# Mutating an antibody Fv against a KTSC domain-containing protein from Lacticaseibacillus

Target sequence: MLTMIEQQTRNDVQISIDDSTFITVVPSAVYNLEVWEYVDGSRPHRMGRMDYKFNRDSFAGFIYRLFPGVDFVKIHDLQKQINPFFDFEV

Starting Fv, with VH and VL each numbered sequentially: VH: EVQLVQSGAEVKKPGSSVKVSCKASGGSLRSFGVSWVRQAPGQGLEWMGGIIPKYGTINYAQKFQGRVTITADESTSTAYMELSSLRSEDTAVYYCARTGPFDPGFLISWGQGTLVTVSS VL: NFMLTQPHSVSESPGKTVTISCTRSSGSIGDVPVYWYQQRPGSAPTTVIYRNKYRLSGVPDRFSGSIDSSSNSASLTISGLKTEDEADYYCQSYDVSLRELVFGGGTKLTVL

Predicted starting complex, target first:
């Protein structure tokens, strides 16, 4: 379908976490998930990256290291937005 | 970028309450949180509490638990901090600051401050 | 639960370099990001360094932040000091268990 064909042809997909942070997803890359921060016109910087495709069970720990004290519900909701791009169940 | 504008200075009597407002422009309160920090004359910065409206999260510093109430009105993009049972040592400049919903420890930008003077 | 300790004051001549320390009393300085704020007399604080080392937009590149795990401290370094840098500087971190922000006591920087 259009969504699968579009995902197959895109170089990256951007998912906003909040108004200053976002995730890029490039399923074909070795480090296929990156977290970026962009604050008030500052140059974006990469907070971290991971091989989500093969290490998704480590996602919660990965996010926790970037955002200490973040609520588990927020991590879970974010993961639901990411999983479709890797053909994982939500 | 988000700008925070606070209500004007207030003079209050001991035992009363004060409610300081913090209006955001350039962004929605659903996109960030608001922290409240005060500074007594000649003293350092002291965190009071914060709110993250998107997730319904409110946290208060233990020192102020029971005396501080932090709320937000998303329709007016305004956060409020109310401090009750005022004492002379509550005389301070009260700041609001924008924070991220995933990172409440990051105070990204600050309001101009509101002087609250508590005197008889 | 933890405190952040800063020197009460530091001073240095224009053009020189100053480092302001921020020592964490318990737990590791590296476990939670450190932030730095500048407050000029009579003004609201402004954020200068976030997440240990990144400058907010408009902050000169002579401002830098770092973490040192061996001394359990963060540092704000200002090179090429200018008289406009004279201000109070605060470090801040987050106590995850209490869900509270923790500020250092502040450091008055004098540029002579």
């Amino acid at each position: 379908m259009l969504t699968m064909i579009e995902q197959q042809t895109r170089n990256d997909v951007q998912i906003s976490i909040d108004d200053s942070t976002f995730i890029t997803v490039v399923p074909s890359a070795v480090y296929n998930l990156e977290v970026w921060e962009y604050v008030d016109g500052s140059r974006p910087h990469r907070m971290g990256r991971m091989d989500y495709k093969f290490n998704r069970d480590s996602f919660a720990g990965f996010i926790y290291r970037l955002f200490p004290g973040v609520d588990f519900v927020k991590i879970h909701d974010l993961q639901k937005q990411i999983n479709p791009f890797f053909d994982f169940e939500v | 970028e988000v700008q925070l504008v606070q209500s004007g200075a207030e003079v209050k009597k001991p035992g009363s309450s004060v409610k300081v407002s913090c209006k955001a422009s350039g962004g929605s309160l659903r996109s960030f949180g608001v922290s409240w920090v005060r500074q007594a004359p000649g003293q350092g910065l002291e965190w009071m509490g914060g709110i993250i409206p998107k997730y319904g999260t409110i946290n208060y510093a233990q020192k102020f638990q029971g005396r501080v109430t932090i709320t937000a009105d998303e329709s007016t993009s305004t956060a409020y901090m109310e401090l009750s049972s005022l004492r002379s040592e509550d005389t301070a400049v009260y700041y609001c600051a924008r924070t991220g919903p995933f990172d409440p420890g990051f105070l990204i930008s600050w309001g101009q401050g509101t002087l609250v003077t508590v005197s008889s | 639960n933890f405190m952040l300790t800063q020197p009460h004051s530091v001073s240095e001549s224009p053009g020189k370099t100053v480092t302001i320390s921020c020592t964490r009393s318990s737990g590791s300085i590296g476990d939670v990001p450190v932030y730095w704020y500048q407050q000029r007399p009579g003004s609201a604080p402004t954020t200068v360094i976030y997440r240990n080392k990144y400058r907010l937009s408009g902050v000169p590149d002579r401002f830098s932040g770092s973490i040192d795990s061996s001394s359990n401290s963060a540092s704000l370094t200002i090179s090429g000091l200018k008289t406009e840098d004279e201000a109070d500087y605060y470090c801040q971190s987050y106590d995850v268990s209490l869900r509270e922000l923790v500020f250092g006591g502040g450091t008055k920087l004098t540029v002579l």

All structures and outcomes described here are computational predictions, and none has been confirmed by experiment.

## VH Arg98Thr

The starting Fv is the first template, the best design so far against which a trial is judged. Its VH Arg98, here changed to threonine, forms salt bridges with target Asp19 and Asp40. Computed binding goes down. The variant cannot be placed reliably, probably because a short, neutral side chain cannot bridge these carboxylates.

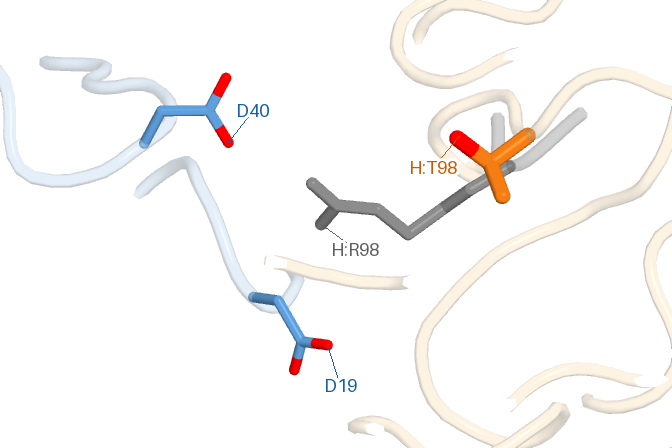
VH Arg98Thr beside target Asp19 and Asp40, with the old side chain gray, the new one orange and target residues blue. These views use one predicted model apiece and draw its polar contacts as dashes; a bond that most other predictions lack is treated as absent in the text.

## VL Arg51Asn

Asparagine replaces VL Arg51, which pairs with target Glu37, rests against Met47 and hydrogen-bonds to the Leu66 backbone. The predicted loss is large. No dependable binding mode emerges, and asparagine plausibly lacks both the charge and the reach for this site.

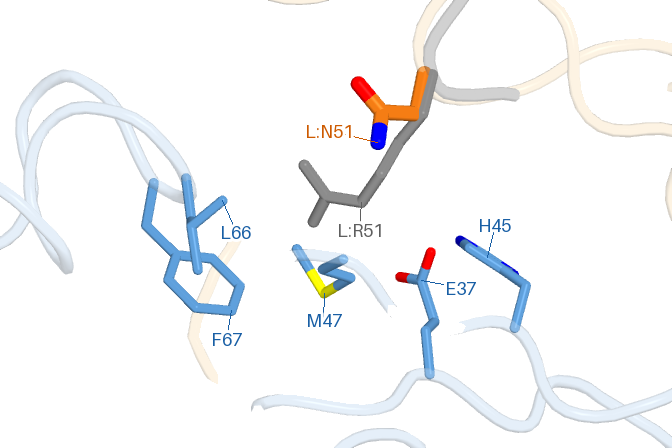
VL Arg51Asn, overlaid on the template's pose, near target Glu37, Met47 and Leu66.

## VH Tyr55Arg

VH Tyr55 in CDR-H2 lies against target Lys74 and becomes arginine. This is expected to hurt binding. The new geometry is uncertain, but a positive side chain beside a lysine may introduce repulsion where the ring offered packing.

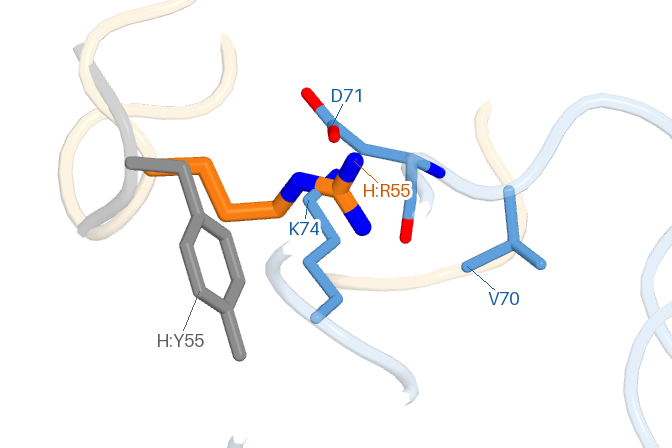
VH Tyr55Arg, overlaid on the template's pose, near target Val70, Asp71 and Lys74.

## VH Gly105Thr

Threonine is introduced at VH Gly105, a CDR-H3 residue with no consistent target contact. Computed binding goes up, and the variant becomes the template. Thr105 only grazes target Gly69, while VL Tyr50 gains contact with target Ser42, VL Tyr94 meets Gly69, and VL Val96 leaves Pro68. The benefit may be indirect, since replacing glycine restricts a loop's flexibility.

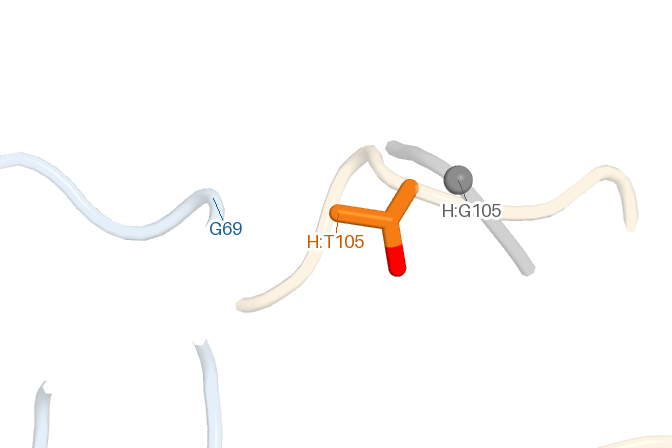
VH Gly105Thr beside target Gly69.

## VH Phe102Trp/Phe106Lys

Tryptophan replaces VH Phe102, which sits among target Ile17, Ile63, Phe67, Val70, Lys74 and Leu78, and lysine replaces VH Phe106, which touches target Val39. Together they are predicted to diminish binding. Trp102 keeps those neighbors but loses a backbone hydrogen bond to target Asp18. Lys106 trades Val39 for polar bonds to target Ser20 and Glu37, and VL hydrogen bonds to target Ser42 disappear. Either the bulkier ring or the lost nonpolar contact could be responsible.

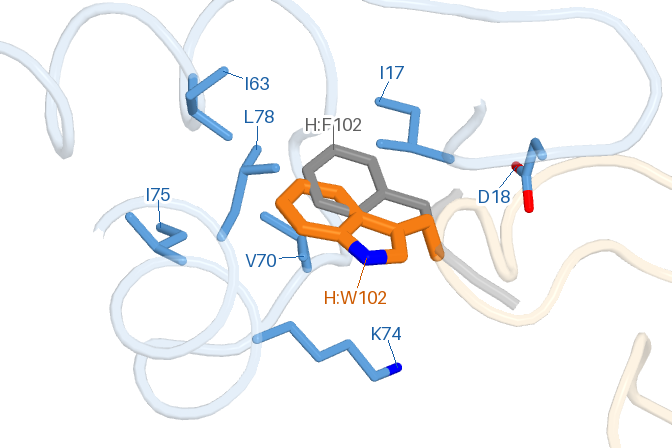
VH Phe102Trp among target Ile17, Asp18, Ile63, Val70, Lys74 and Leu78.

## VH Tyr55His/VL Arg51Tyr

This trial alters VH Tyr55, against target Lys74, and VL Arg51, against target Glu37, Met47 and Phe67. Computed binding drops sharply, leaving no trustworthy model of the complex. Losing the Glu37 salt bridge would fit the Arg51Asn result, although the histidine may also contribute.

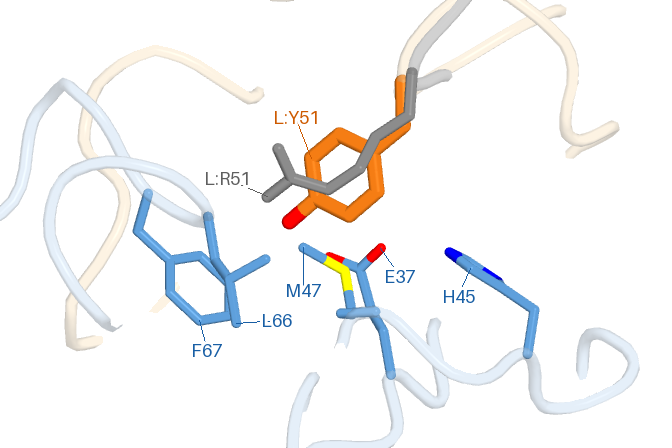
VL Arg51Tyr, overlaid on the template's pose, near target Glu37, Met47 and Phe67.

## VH Asp103Glu/VL Ser57Ala

VH Asp103, which contacts target Phe67, is lengthened to glutamate. VL Ser57, which touches target Gly41 and bonds through its backbone to Ser42, becomes alanine. A large predicted loss follows. With the variant's placement unresolved, contacts cannot explain why such conservative mutations cost so much, or which matters more.

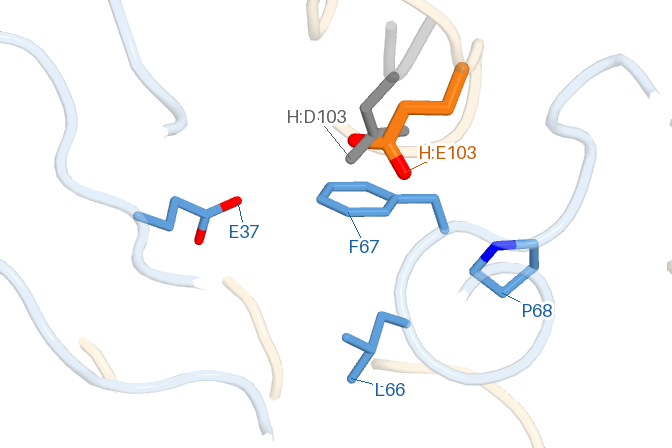
VH Asp103Glu near target Glu37, Leu66, Phe67 and Pro68.

## VH Pro101Ile

Isoleucine replaces VH Pro101, which lies against target Asp18 and makes a backbone hydrogen bond to Lys74. The mutation is predicted to boost binding greatly and joins the template. Ile101 contacts both residues, and its backbone now bonds to Asp18. VH Ser31 and Phe32 engage target Asp19 and VH Glu1 reaches Asp40, although some VL contacts with target Glu37 and Ser42 lapse. A freed backbone amide combined with a branched nonpolar side chain may seat CDR-H3 better.

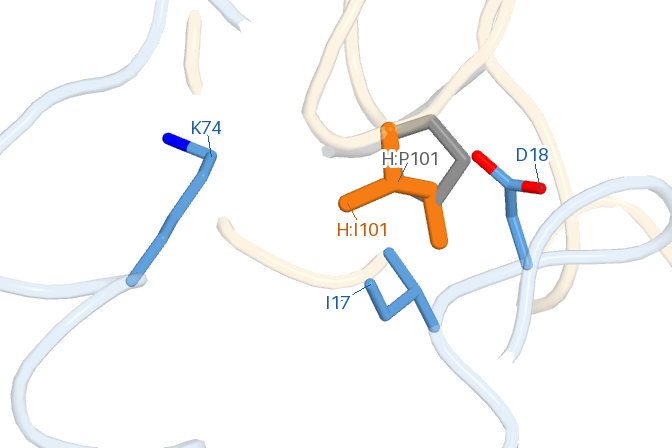
VH Pro101Ile beside target Ile17, Asp18 and Lys74.

## VH Phe102Glu/VL Ser57Met

Glutamate takes the place of VH Phe102 in the target's hydrophobic pocket, while methionine replaces VL Ser57 beside target Ser42. Computed binding falls steeply, and no reliable arrangement is found. Burying a carboxylate among nonpolar residues is a likely penalty, but its effect is not separated from that of the methionine.

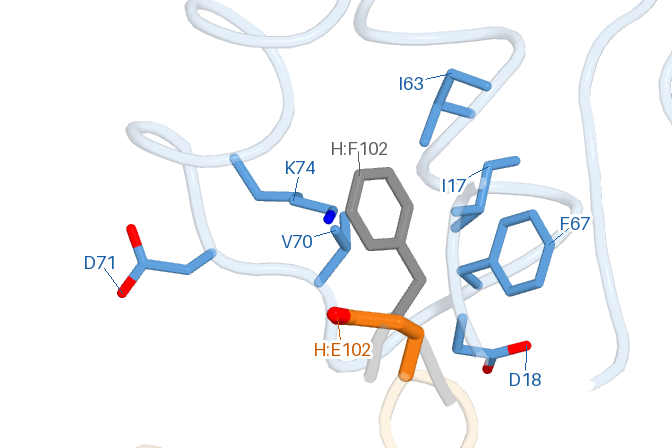
VH Phe102Glu among target Ile17, Ile63, Phe67, Val70 and Lys74.

## VH Phe32Val

VH Phe32 in CDR-H1, now resting on target Asp19, is reduced to valine. The change is expected to hurt considerably. Val32 scarcely reaches Asp19, suggesting that the ring's length and broad face support this contact.

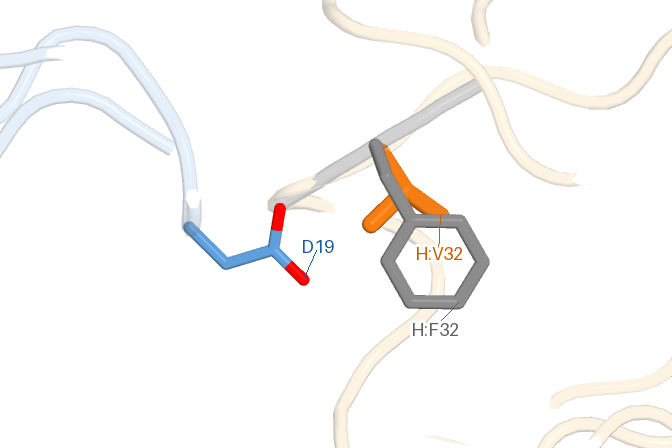
VH Phe32Val beside target Asp19.

## VL Arg51Gly

Glycine removes the VL Arg51 side chain, which pairs with target Glu37 and contacts Met47. The result is a large predicted loss, without a well-defined complex. As with asparagine and tyrosine, the missing long, positive side chain is a plausible cause.

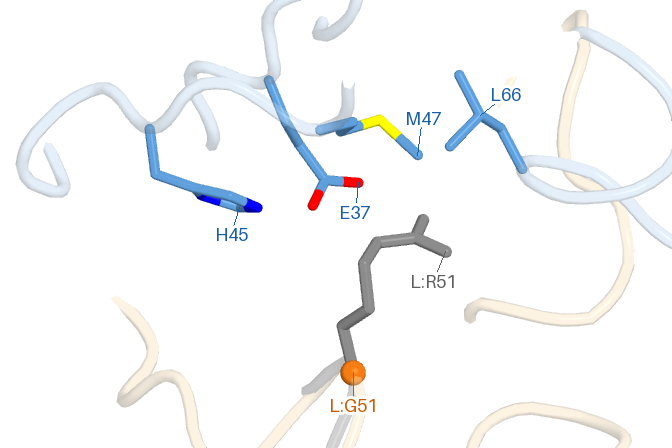
VL Arg51Gly, overlaid on the template's pose, near target Glu37 and Met47.

## VH Phe106Leu

Leucine replaces VH Phe106 against target Val39. Computed binding goes down markedly. Leu106 only brushes target Glu37 and Val39, and although VH Ile108 now meets Val39, VL Ser57 loses its hydrogen bond to target Ser42. Hydrophobicity alone seems insufficient here without the ring's size and shape.

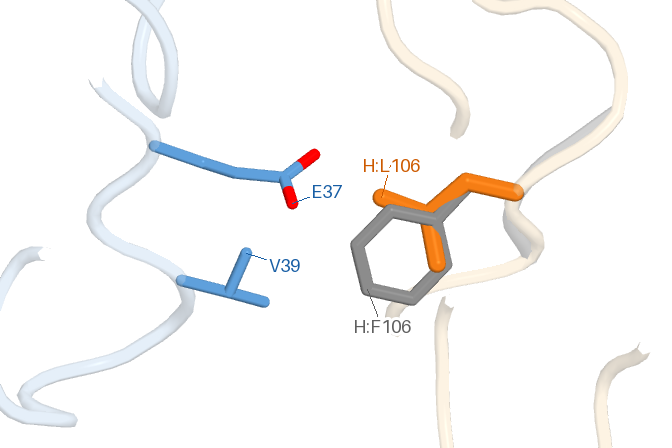
VH Phe106Leu beside target Glu37 and Val39.

## VH Ser31Asn/Phe102Tyr

VH Ser31, bonded backbone to backbone with target Asp19, becomes asparagine, and VH Phe102 gains a hydroxyl within the pocket. The pair is predicted to diminish binding. Asn31 preserves the backbone bond, whereas Tyr102 loses target Ile63 and picks up Asp18. The hydroxyl may suit the nonpolar pocket poorly, though neither mutation is tested alone.

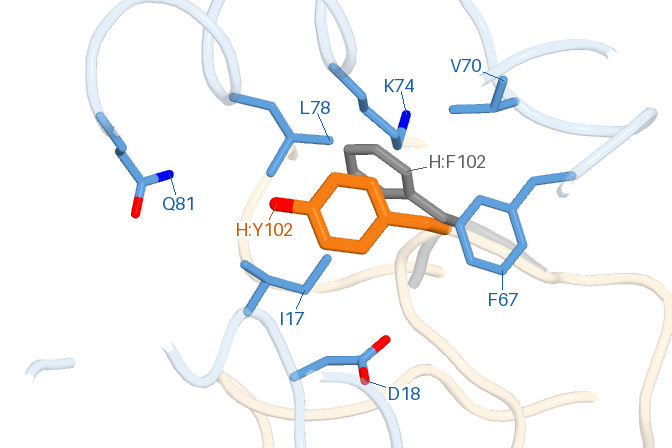
VH Phe102Tyr among target Ile17, Asp18, Phe67, Val70, Lys74 and Leu78.

## VH Ile52Asp/Pro53Val

In CDR-H2, aspartate replaces VH Ile52, which touches target Lys74, and valine replaces VH Pro53, which has no stable target contact. There is a predicted gain, and both mutations enter the template. Asp52 forms a salt bridge with Lys74, which also gains a hydrogen bond from the VH Ile101 backbone and loses one from VH Thr57. Charge pairing is an attractive explanation, but Val53, still without steady contact, could help by reshaping the loop.

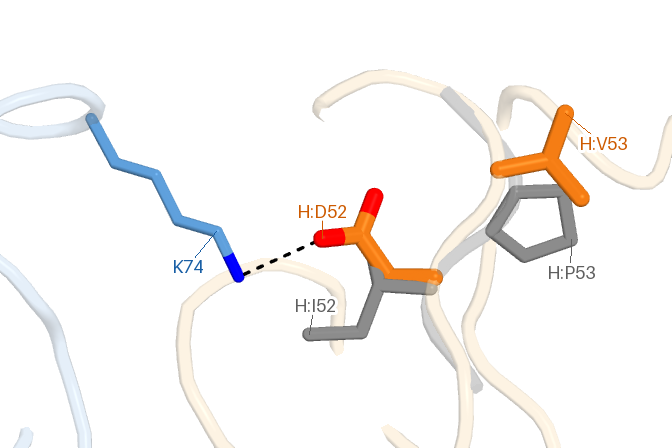
VH Ile52Asp/Pro53Val near target Lys74.

## VH Phe102Leu

Leucine alone is substituted for VH Phe102 in the pocket lined by target Ile17, Ile63 and Phe67. Computed binding declines. Leu102 retains the pocket contacts except Ile63, so it probably fills the space less completely.

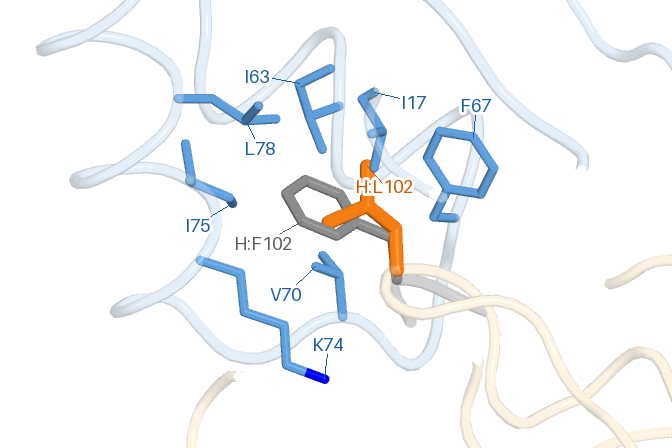
VH Phe102Leu among target Ile17, Ile63, Phe67, Val70 and Leu78.

## VH Ile101His

Histidine replaces VH Ile101, which rests on target Asp18 and bonds through its backbone to Asp18 and Lys74. The predicted loss is large. His101 keeps these interactions, while VH Tyr55 loses a hydrogen bond to target Asp77. The contacts do not readily explain so large an effect, but backbone bonding alone appears insufficient at this position.

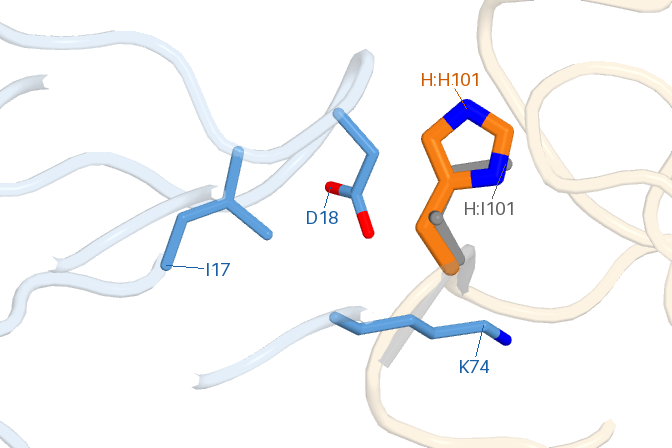
VH Ile101His beside target Ile17, Asp18 and Lys74.

## VH Ile52Asp/Pro53Val/Pro101Ile/Gly105Thr

The best design overall carries these four VH mutations with VL unchanged, and shows a large predicted gain over the starting Fv.

Final sequence: VH: EVQLVQSGAEVKKPGSSVKVSCKASGGSLRSFGVSWVRQAPGQGLEWMGGIDVKYGTINYAQKFQGRVTITADESTSTAYMELSSLRSEDTAVYYCARTGIFDPTFLISWGQGTLVTVSS VL: NFMLTQPHSVSESPGKTVTISCTRSSGSIGDVPVYWYQQRPGSAPTTVIYRNKYRLSGVPDRFSGSIDSSSNSASLTISGLKTEDEADYYCQSYDVSLRELVFGGGTKLTVL

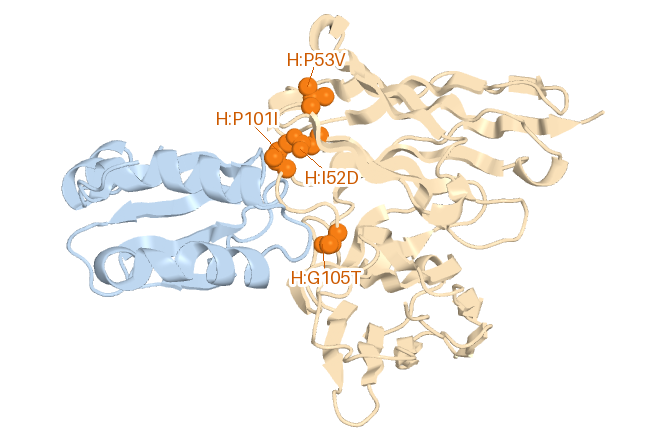
The final complex, with the target pale blue, the binder pale orange and side chains that differ from the start as orange spheres.

The predictions favor a binder centered on a nonpolar CDR-H3. VH Phe102 fills the pocket formed by target Ile17, Ile63, Phe67, Val70, Lys74 and Leu78, VH Ile101 lies against target Asp18, and VH Phe106 covers target Val39. Threonine is preferred to glycine at VH 105. Aromatic side chains are also favored at VH 32, against target Asp19, and at VH 55, against target Lys74 and Asp77.

Around this center, the models favor complementary charges: VH Arg98 for target Asp19 and Asp40, VL Arg51 for target Glu37, and VH Asp52, tested only alongside Val53, for target Lys74. They argue against removing either arginine, shrinking the phenylalanines at VH 32, 102 or 106, and placing arginine at VH 55 or histidine at VH 101. Larger or more polar residues at VH 102 also look unfavorable, as do the changes tried at VH 103 and VL 57, although that evidence comes only from paired mutations.